Q: The target is the phage gp6-like head-tail connector protein: MTAAGRAAEADERLAACKKYMKVDYDEDDELIAGLMQANDAYLSGAGVRREINPAQHDLIVQAMTLQMYDARGADTPQQALETVPPVVRQMLNQLKLRCNYGGADDGGTSG

The starting nanobody, numbered sequentially like the target, is: EVQLVESGGGLVQAGGSLRLSCAASGFDISFARMYWYRQAPGKEREWVAAIFSGGRTKYADSVKGRFTISRDNSKNTVYLQMNSLKPEDTAVYYCNVNALSDSLILEDYWGQGTQVTVSS

Computed backbone of the complex, before any changes:
Amino acid sequence: MTAAGRAAEADERLAACKKYMKVDYDEDDELIAGLMQANDAYLSGAGVRREINPAQHDLIVQAMTLQMYDARGADTPQQALETVPPVVRQMLNQLKLRCNYGGADDGGTSG
Amino acid sequence: EVQLVESGGGLVQAGGSLRLSCAASGFDISFARMYWYRQAPGKEREWVAAIFSGGRTKYADSVKGRFTISRDNSKNTVYLQMNSLKPEDTAVYYCNVNALSDSLILEDYWGQGTQVTVSS
């Protein structure tokens, strides 16, 4: 993916997040993008690869970003995960398993 | 139960002022992001102003410098002070809050609105 293609995708992701969060103005675009980036990094550090399920990944990021943007007791990605509905944590756990399963980490023989 | 009740609308001449109120119940506005929207006849509802839990405010370009959103946490009430009113400000004004549900649906709560009519 080219640099121009990455920029266009980032713009689309920001627009989708704003629509999810019901933000109808552009003044906070830099803030929201920064929060999304922090949540992207948190998920990446937790072993999630977005390409495995981009839609599920982005929904998790959107839910976390909303908690941080509204300052509902969530100043960090970890705190955001503690304040989202439990279904978000379940989706994250399922996505982590899919990322690890695809890694073929032990050869698959029963023992 | 979340409820929002707007009041303070009316008829005013261009250049005049009105103060709208949004009395909230069922939640604490000090921890919520609250909005004013408006809808003119035949037009889509448009965002006007926002106030965040920390008191930061945002405004649509069409109202910057003329409208001020504020709140009184002790009365659980959000206000919209509208100055230098223009005929194009004529609309039903709504306050709004939303919350993320257990099913990841952002649920909107709206009042019934208050009519503002600005005569030329």

A: All structures and outcomes here are computational predictions of the interface, not measurements.

Q: What does F52→K in the binder's CDR2 do?

A: Predicted binding is weaker. F52 rests against target Y69, and with lysine the binder cannot be placed reliably. A flexible, charged chain probably replaces that aromatic contact poorly.

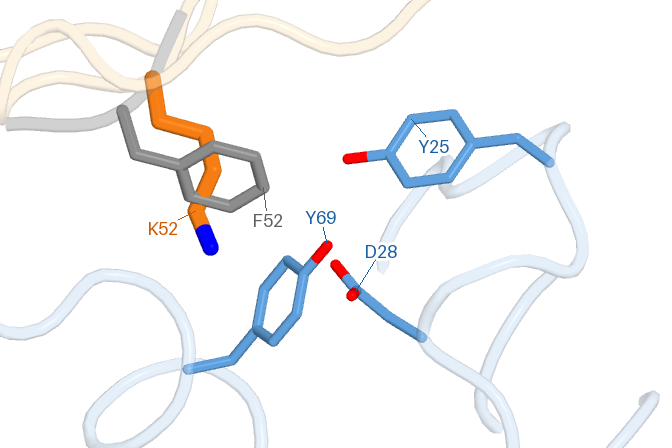
F52→K near target Y25, D28 and Y69, with the old side chain gray, the new one orange and target residues blue. Each close-up shows one of several predicted models, with close polar atoms joined by dashes; the text follows the consensus of the predictions, so the two can differ.

Q: What about R33→H in CDR1 with D102→F in CDR3?

A: This variant comes out behind in the prediction. R33 hydrogen-bonds to the target's M21 backbone, lies against Y69 and forms a salt bridge with D70, whereas binder D102 only grazes the target. No clear binding mode emerges. Histidine may be too short and too weakly charged, though neither substitution is isolated.

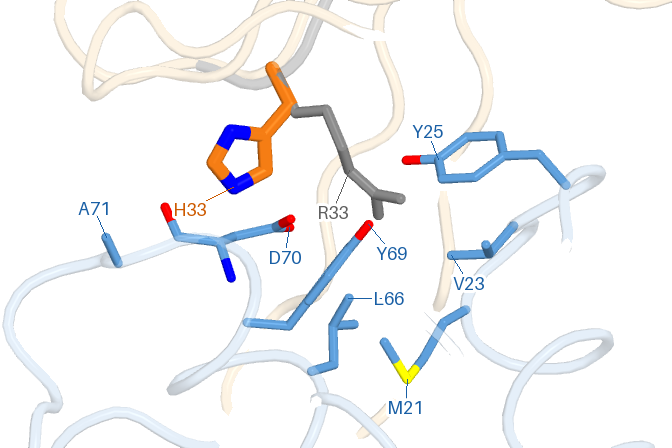
R33→H overlaid on the parent's pose, near target M21, Y69 and D70.

Q: And L104→A with L106→F, both in CDR3?

A: Predicted binding is unchanged. Alanine keeps target P85 but gives up L59, V87, V88 and M91. Phenylalanine keeps target M21 and trades K22 for Y20 and L66, while binder R33 gains a hydrogen bond to the target's K22 backbone. Gains may offset losses, and the parent stays.

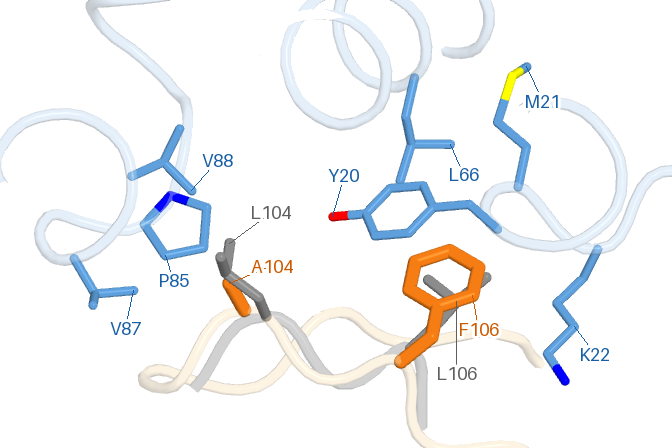
L104→A and L106→F near target Y20, M21, L66 and P85.

Q: How does R33→L fare with N98→D and S101→A in CDR3?

A: The combination is expected to reduce affinity. N98 and S101 only brush the target, so the likelier cause is leucine's inability to make arginine's polar bonds. Without a dependable model of the complex, that remains an inference.

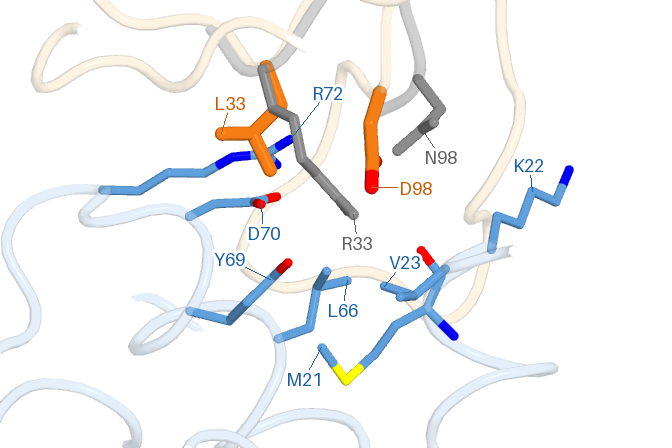
R33→L and N98→D overlaid on the parent's pose, near target K22, D70 and R72.

Q: What if Y35→D in CDR1 accompanies L106→F?

A: Predicted binding is reduced. Both original residues hydrogen-bond to target K22, and the new contacts are uncertain. Since L106→F is tolerated alongside L104→A, suspicion falls on aspartate, which may not reach the backbone that tyrosine does.

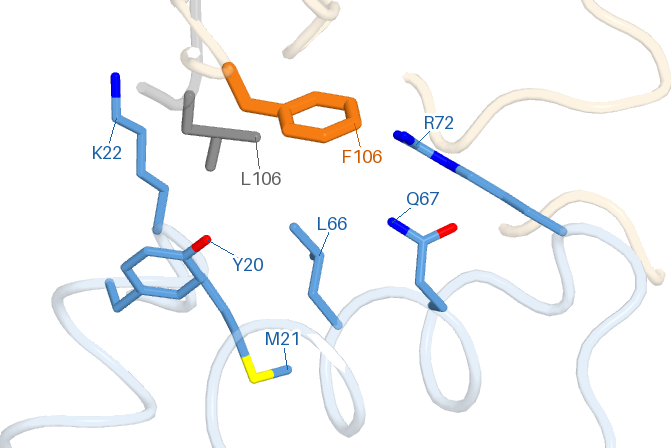
L106→F overlaid on the parent's pose, near target Y20, M21 and K22.

Q: What does R33→Y do alone?

A: It is predicted to be harmful. The variant has no reliable placement, and although tyrosine can donate a hydrogen bond, it lacks the charge to pair with target D70.

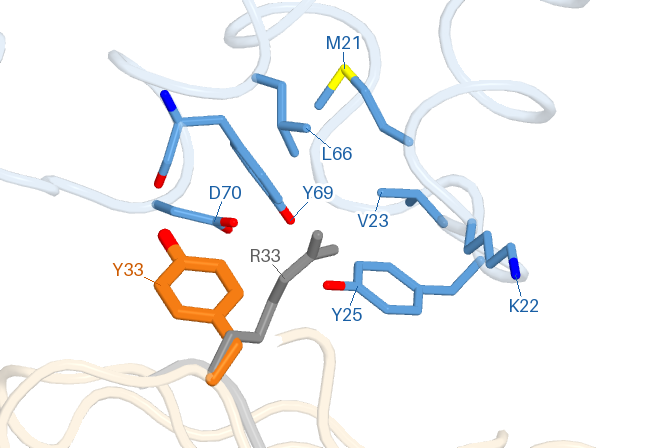
R33→Y overlaid on the parent's pose, near target M21, Y69 and D70.

Q: How about N98→Q, A99→V and D102→S in CDR3?

A: They are predicted to be harmless, but are not kept. The longer glutamine settles against target K22, valine makes no lasting contact, and serine skims target P85 and V87 as aspartate does. Binder L104 loses touch with target M91.

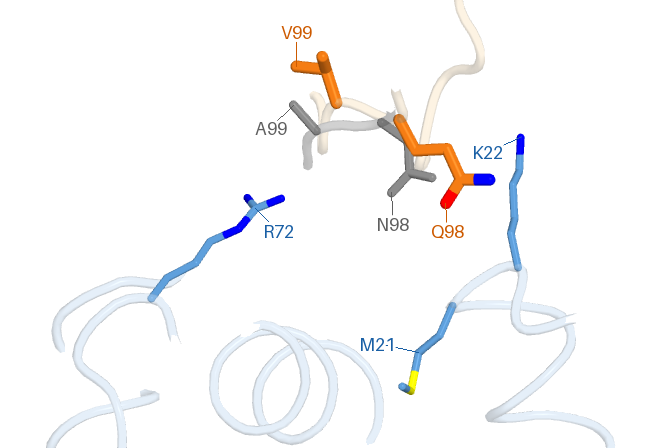
N98→Q and A99→V near target M21, K22 and R72.

Q: And R33→N?

A: Predicted binding is weaker, with no convincing docked arrangement. Asparagine is polar but short and neutral, suggesting that polarity alone cannot link the target's M21 backbone and D70.

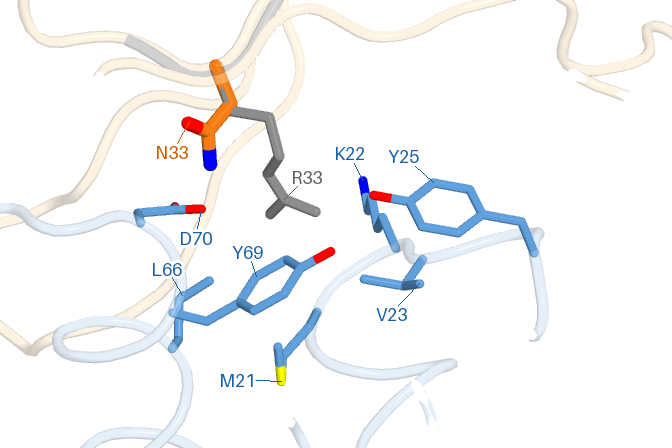
R33→N overlaid on the parent's pose, near target M21 and D70.

Q: What happens with D102→P?

A: It is expected to enhance affinity, and this variant becomes the parent. Proline itself only grazes target V87, but target K22 gains a backbone hydrogen bond from binder R33 and packing from binder Y35. Proline may stiffen CDR3 in a useful shape; its own contacts do not explain the gain.

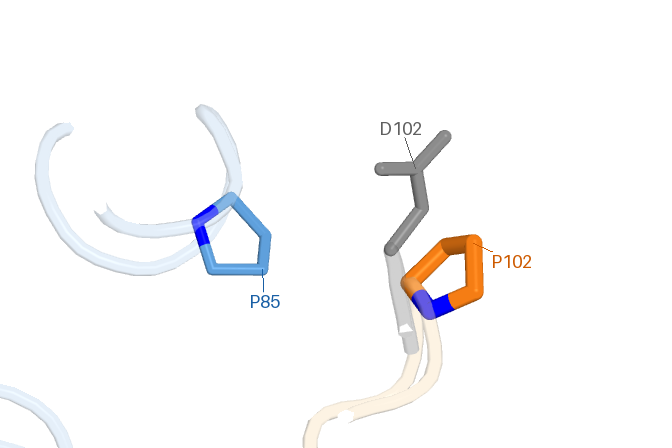
D102→P near target P85.

Q: What about R56→W with K58→R in CDR2?

A: Predicted binding is much stronger, and both are carried forward. R56 has no stable contact in this parent, whereas tryptophan lies against target Y69 and R72 and hydrogen-bonds to the backbone of Y69 and D70. Binder position 58 keeps target Y25 but loses its salt bridges to E27 and D28.

The binder also shifts. Its F52 and G54 engage target D70, and its L106 bonds to target K22, while its R33 and Y35 lose their bonds there and R33 leaves target Y69. The broad tryptophan ring plausibly drives the gain, but the two substitutions are not separated.

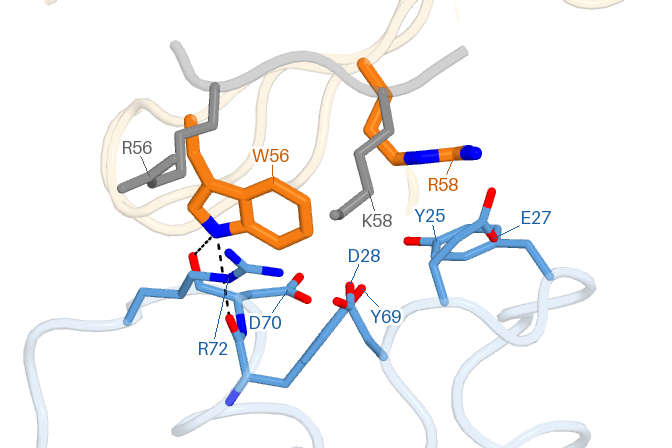
R56→W and K58→R near target Y25, Y69, D70 and R72.

Q: How do R33→P, F52→L and S101→L fare?

A: They come out far behind in the prediction, without a trustworthy pose. Proline cannot make arginine's bonds to target M21 and D70, and the phenylalanine ring resting on D70 goes too. Binder S101 is peripheral, so the other two are likelier causes.

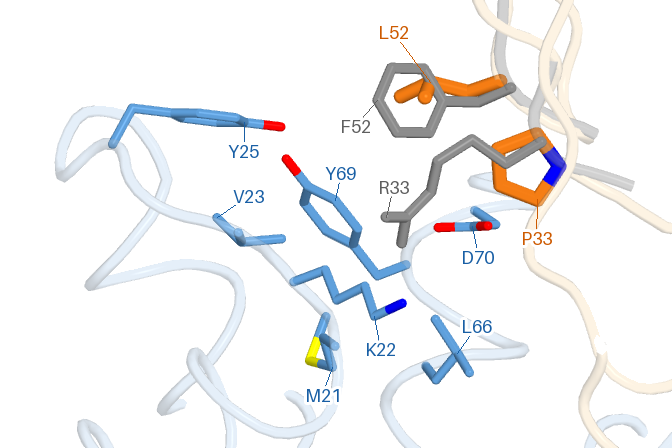
R33→P and F52→L overlaid on the parent's pose, near target M21 and D70.

Q: And S53→T in CDR2?

A: Predicted binding is unchanged, so serine stays. Both residues sit against target D70 and hydrogen-bond to the backbone of D70 and A71, consistent with their shared hydroxyl group.

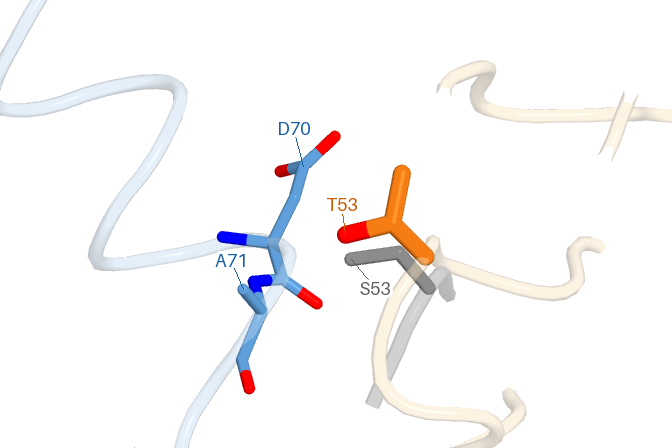
S53→T near target D70 and A71.

Q: What if A99→L joins S53→T?

A: The pair comes out level in the prediction and is not kept. Threonine holds target D70 but loses the bond to A71, and neither alanine nor leucine at binder position 99 steadily touches the target.

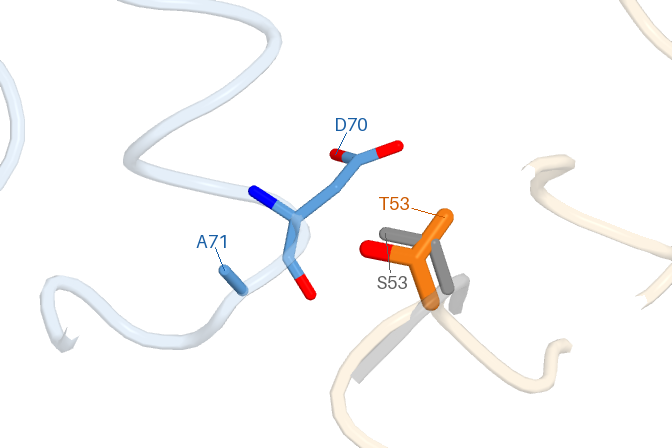
S53→T beside target D70 and A71.

Q: What do R33→F and S53→P do together?

A: Predicted binding is greatly reduced. In the parent, both residues hold target D70, with R33 also bonding to the target's M21 backbone and S53 to that of A71. Where the variant sits is unclear. Neither new side chain can make those polar bonds, so either substitution could account for the loss.

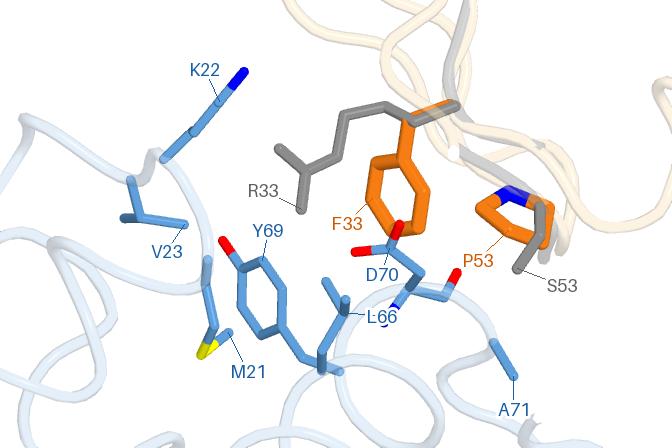
R33→F and S53→P overlaid on the parent's pose, near target M21, D70 and A71.

Q: What about F52→Y, N98→L and A99→L?

A: Predicted binding is improved, giving a new parent. Tyrosine keeps the packing on target D70 and adds a hydrogen bond to Y25. Binder L98 now lies against target K22, probably along its hydrocarbon stem, although binder L106 loses its backbone bond there. L99 has no lasting contact, so the other two seem the likelier contributors.

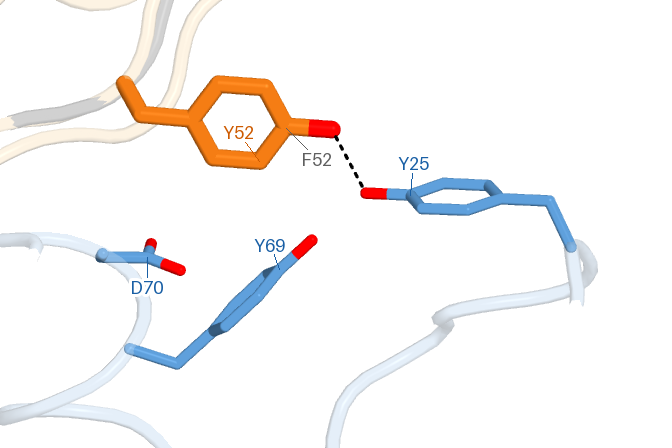
F52→Y near target Y25, Y69 and D70.

Q: How do R58→F in CDR2 and D108→W in CDR3 fare?

A: They are expected to reduce affinity sharply. In the parent, R58 rests on target Y25 and D108 forms a salt bridge with target K22. The variant cannot be placed with confidence; lost charge pairing or added bulk could be responsible.

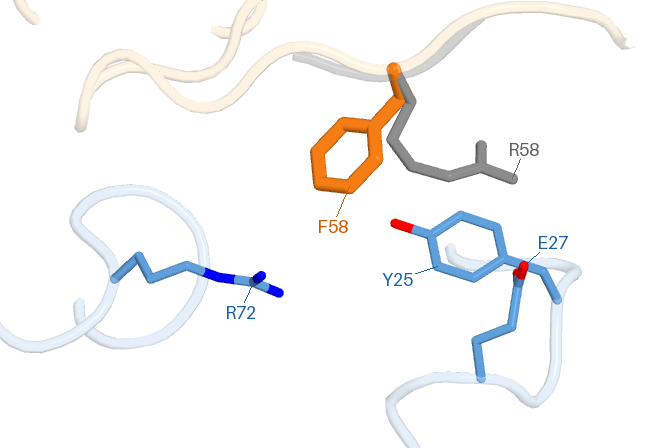
R58→F overlaid on the parent's pose, near target Y25, E27 and R72.

Q: And A32→G in CDR1 with S53→T and D108→E?

A: Predicted binding is about the same, and the parent stays. Position 32 has no steady contact, threonine loses the hydrogen bond to target D70, and glutamate drops the salt bridge to target K22. Binder L104 trades target M91 for A63. That salt bridge thus appears dispensable here.

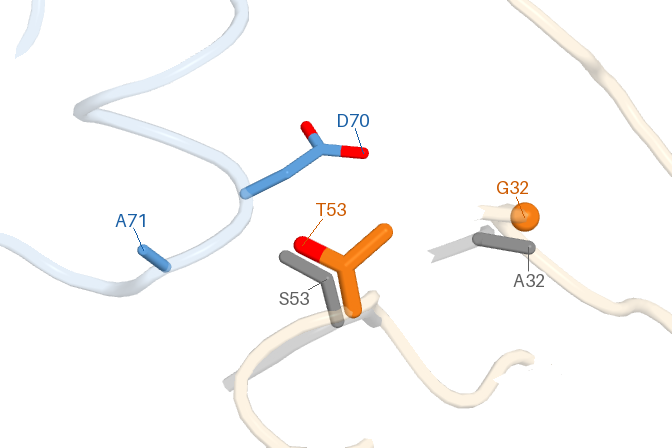
S53→T and A32→G, with target D70 and A71.

Q: What about F31→N in CDR1, S53→T, and E107→D in CDR3?

A: Predicted binding is much weaker. Positions 31 and 107 have no stable target contact before or after, and threonine keeps serine's hold on target D70. The contacts do not explain this loss.

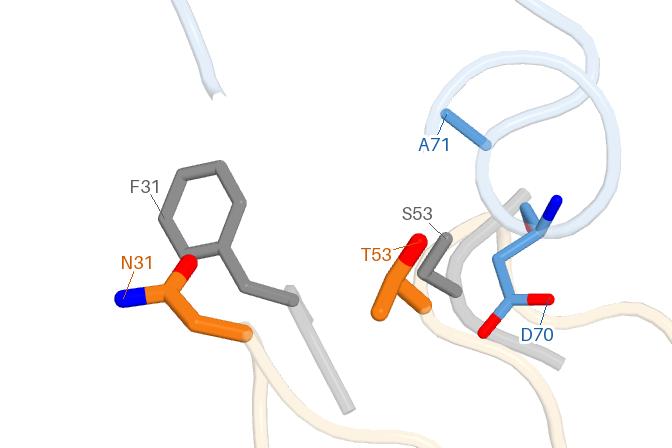
S53→T and F31→N, with target D70 and A71.

Q: Which design is best overall?

A: The one carrying F52→Y, R56→W, K58→R, N98→L, A99→L and D102→P. Its interface is confidently modelled, and its predicted binding is far stronger than the starting design's: EVQLVESGGGLVQAGGSLRLSCAASGFDISFARMYWYRQAPGKEREWVAAIYSGGWTRYADSVKGRFTISRDNSKNTVYLQMNSLKPEDTAVYYCNVLLLSPSLILEDYWGQGTQVTVSS

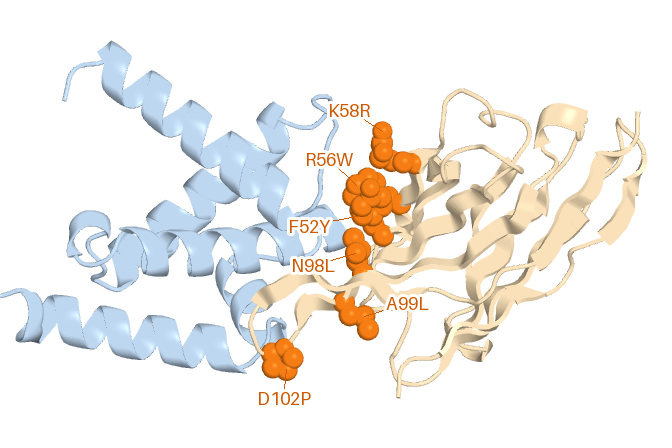
The final complex, with the target pale blue, the binder pale orange and side chains that differ from the start as orange spheres.

Q: What does this target want from a binder?

A: The predictions favor a long, positive arginine at binder position 33, linking target D70 to the backbone of M21 and K22. In CDR2, they favor aromatic Y52 and W56 with small S53 and G54, which together pack and hydrogen-bond around target Y25, Y69, D70 and R72, while binder R58 rests on Y25. In CDR3, they favor proline at 102, with leucines at 98, 100, 104 and 106 covering target M21, K22, L66 and the hydrophobic patch around P85.

They disfavor replacing binder R33, putting lysine at 52, and the combinations containing Y35→D, R58→F with D108→W, or F31→N with E107→D.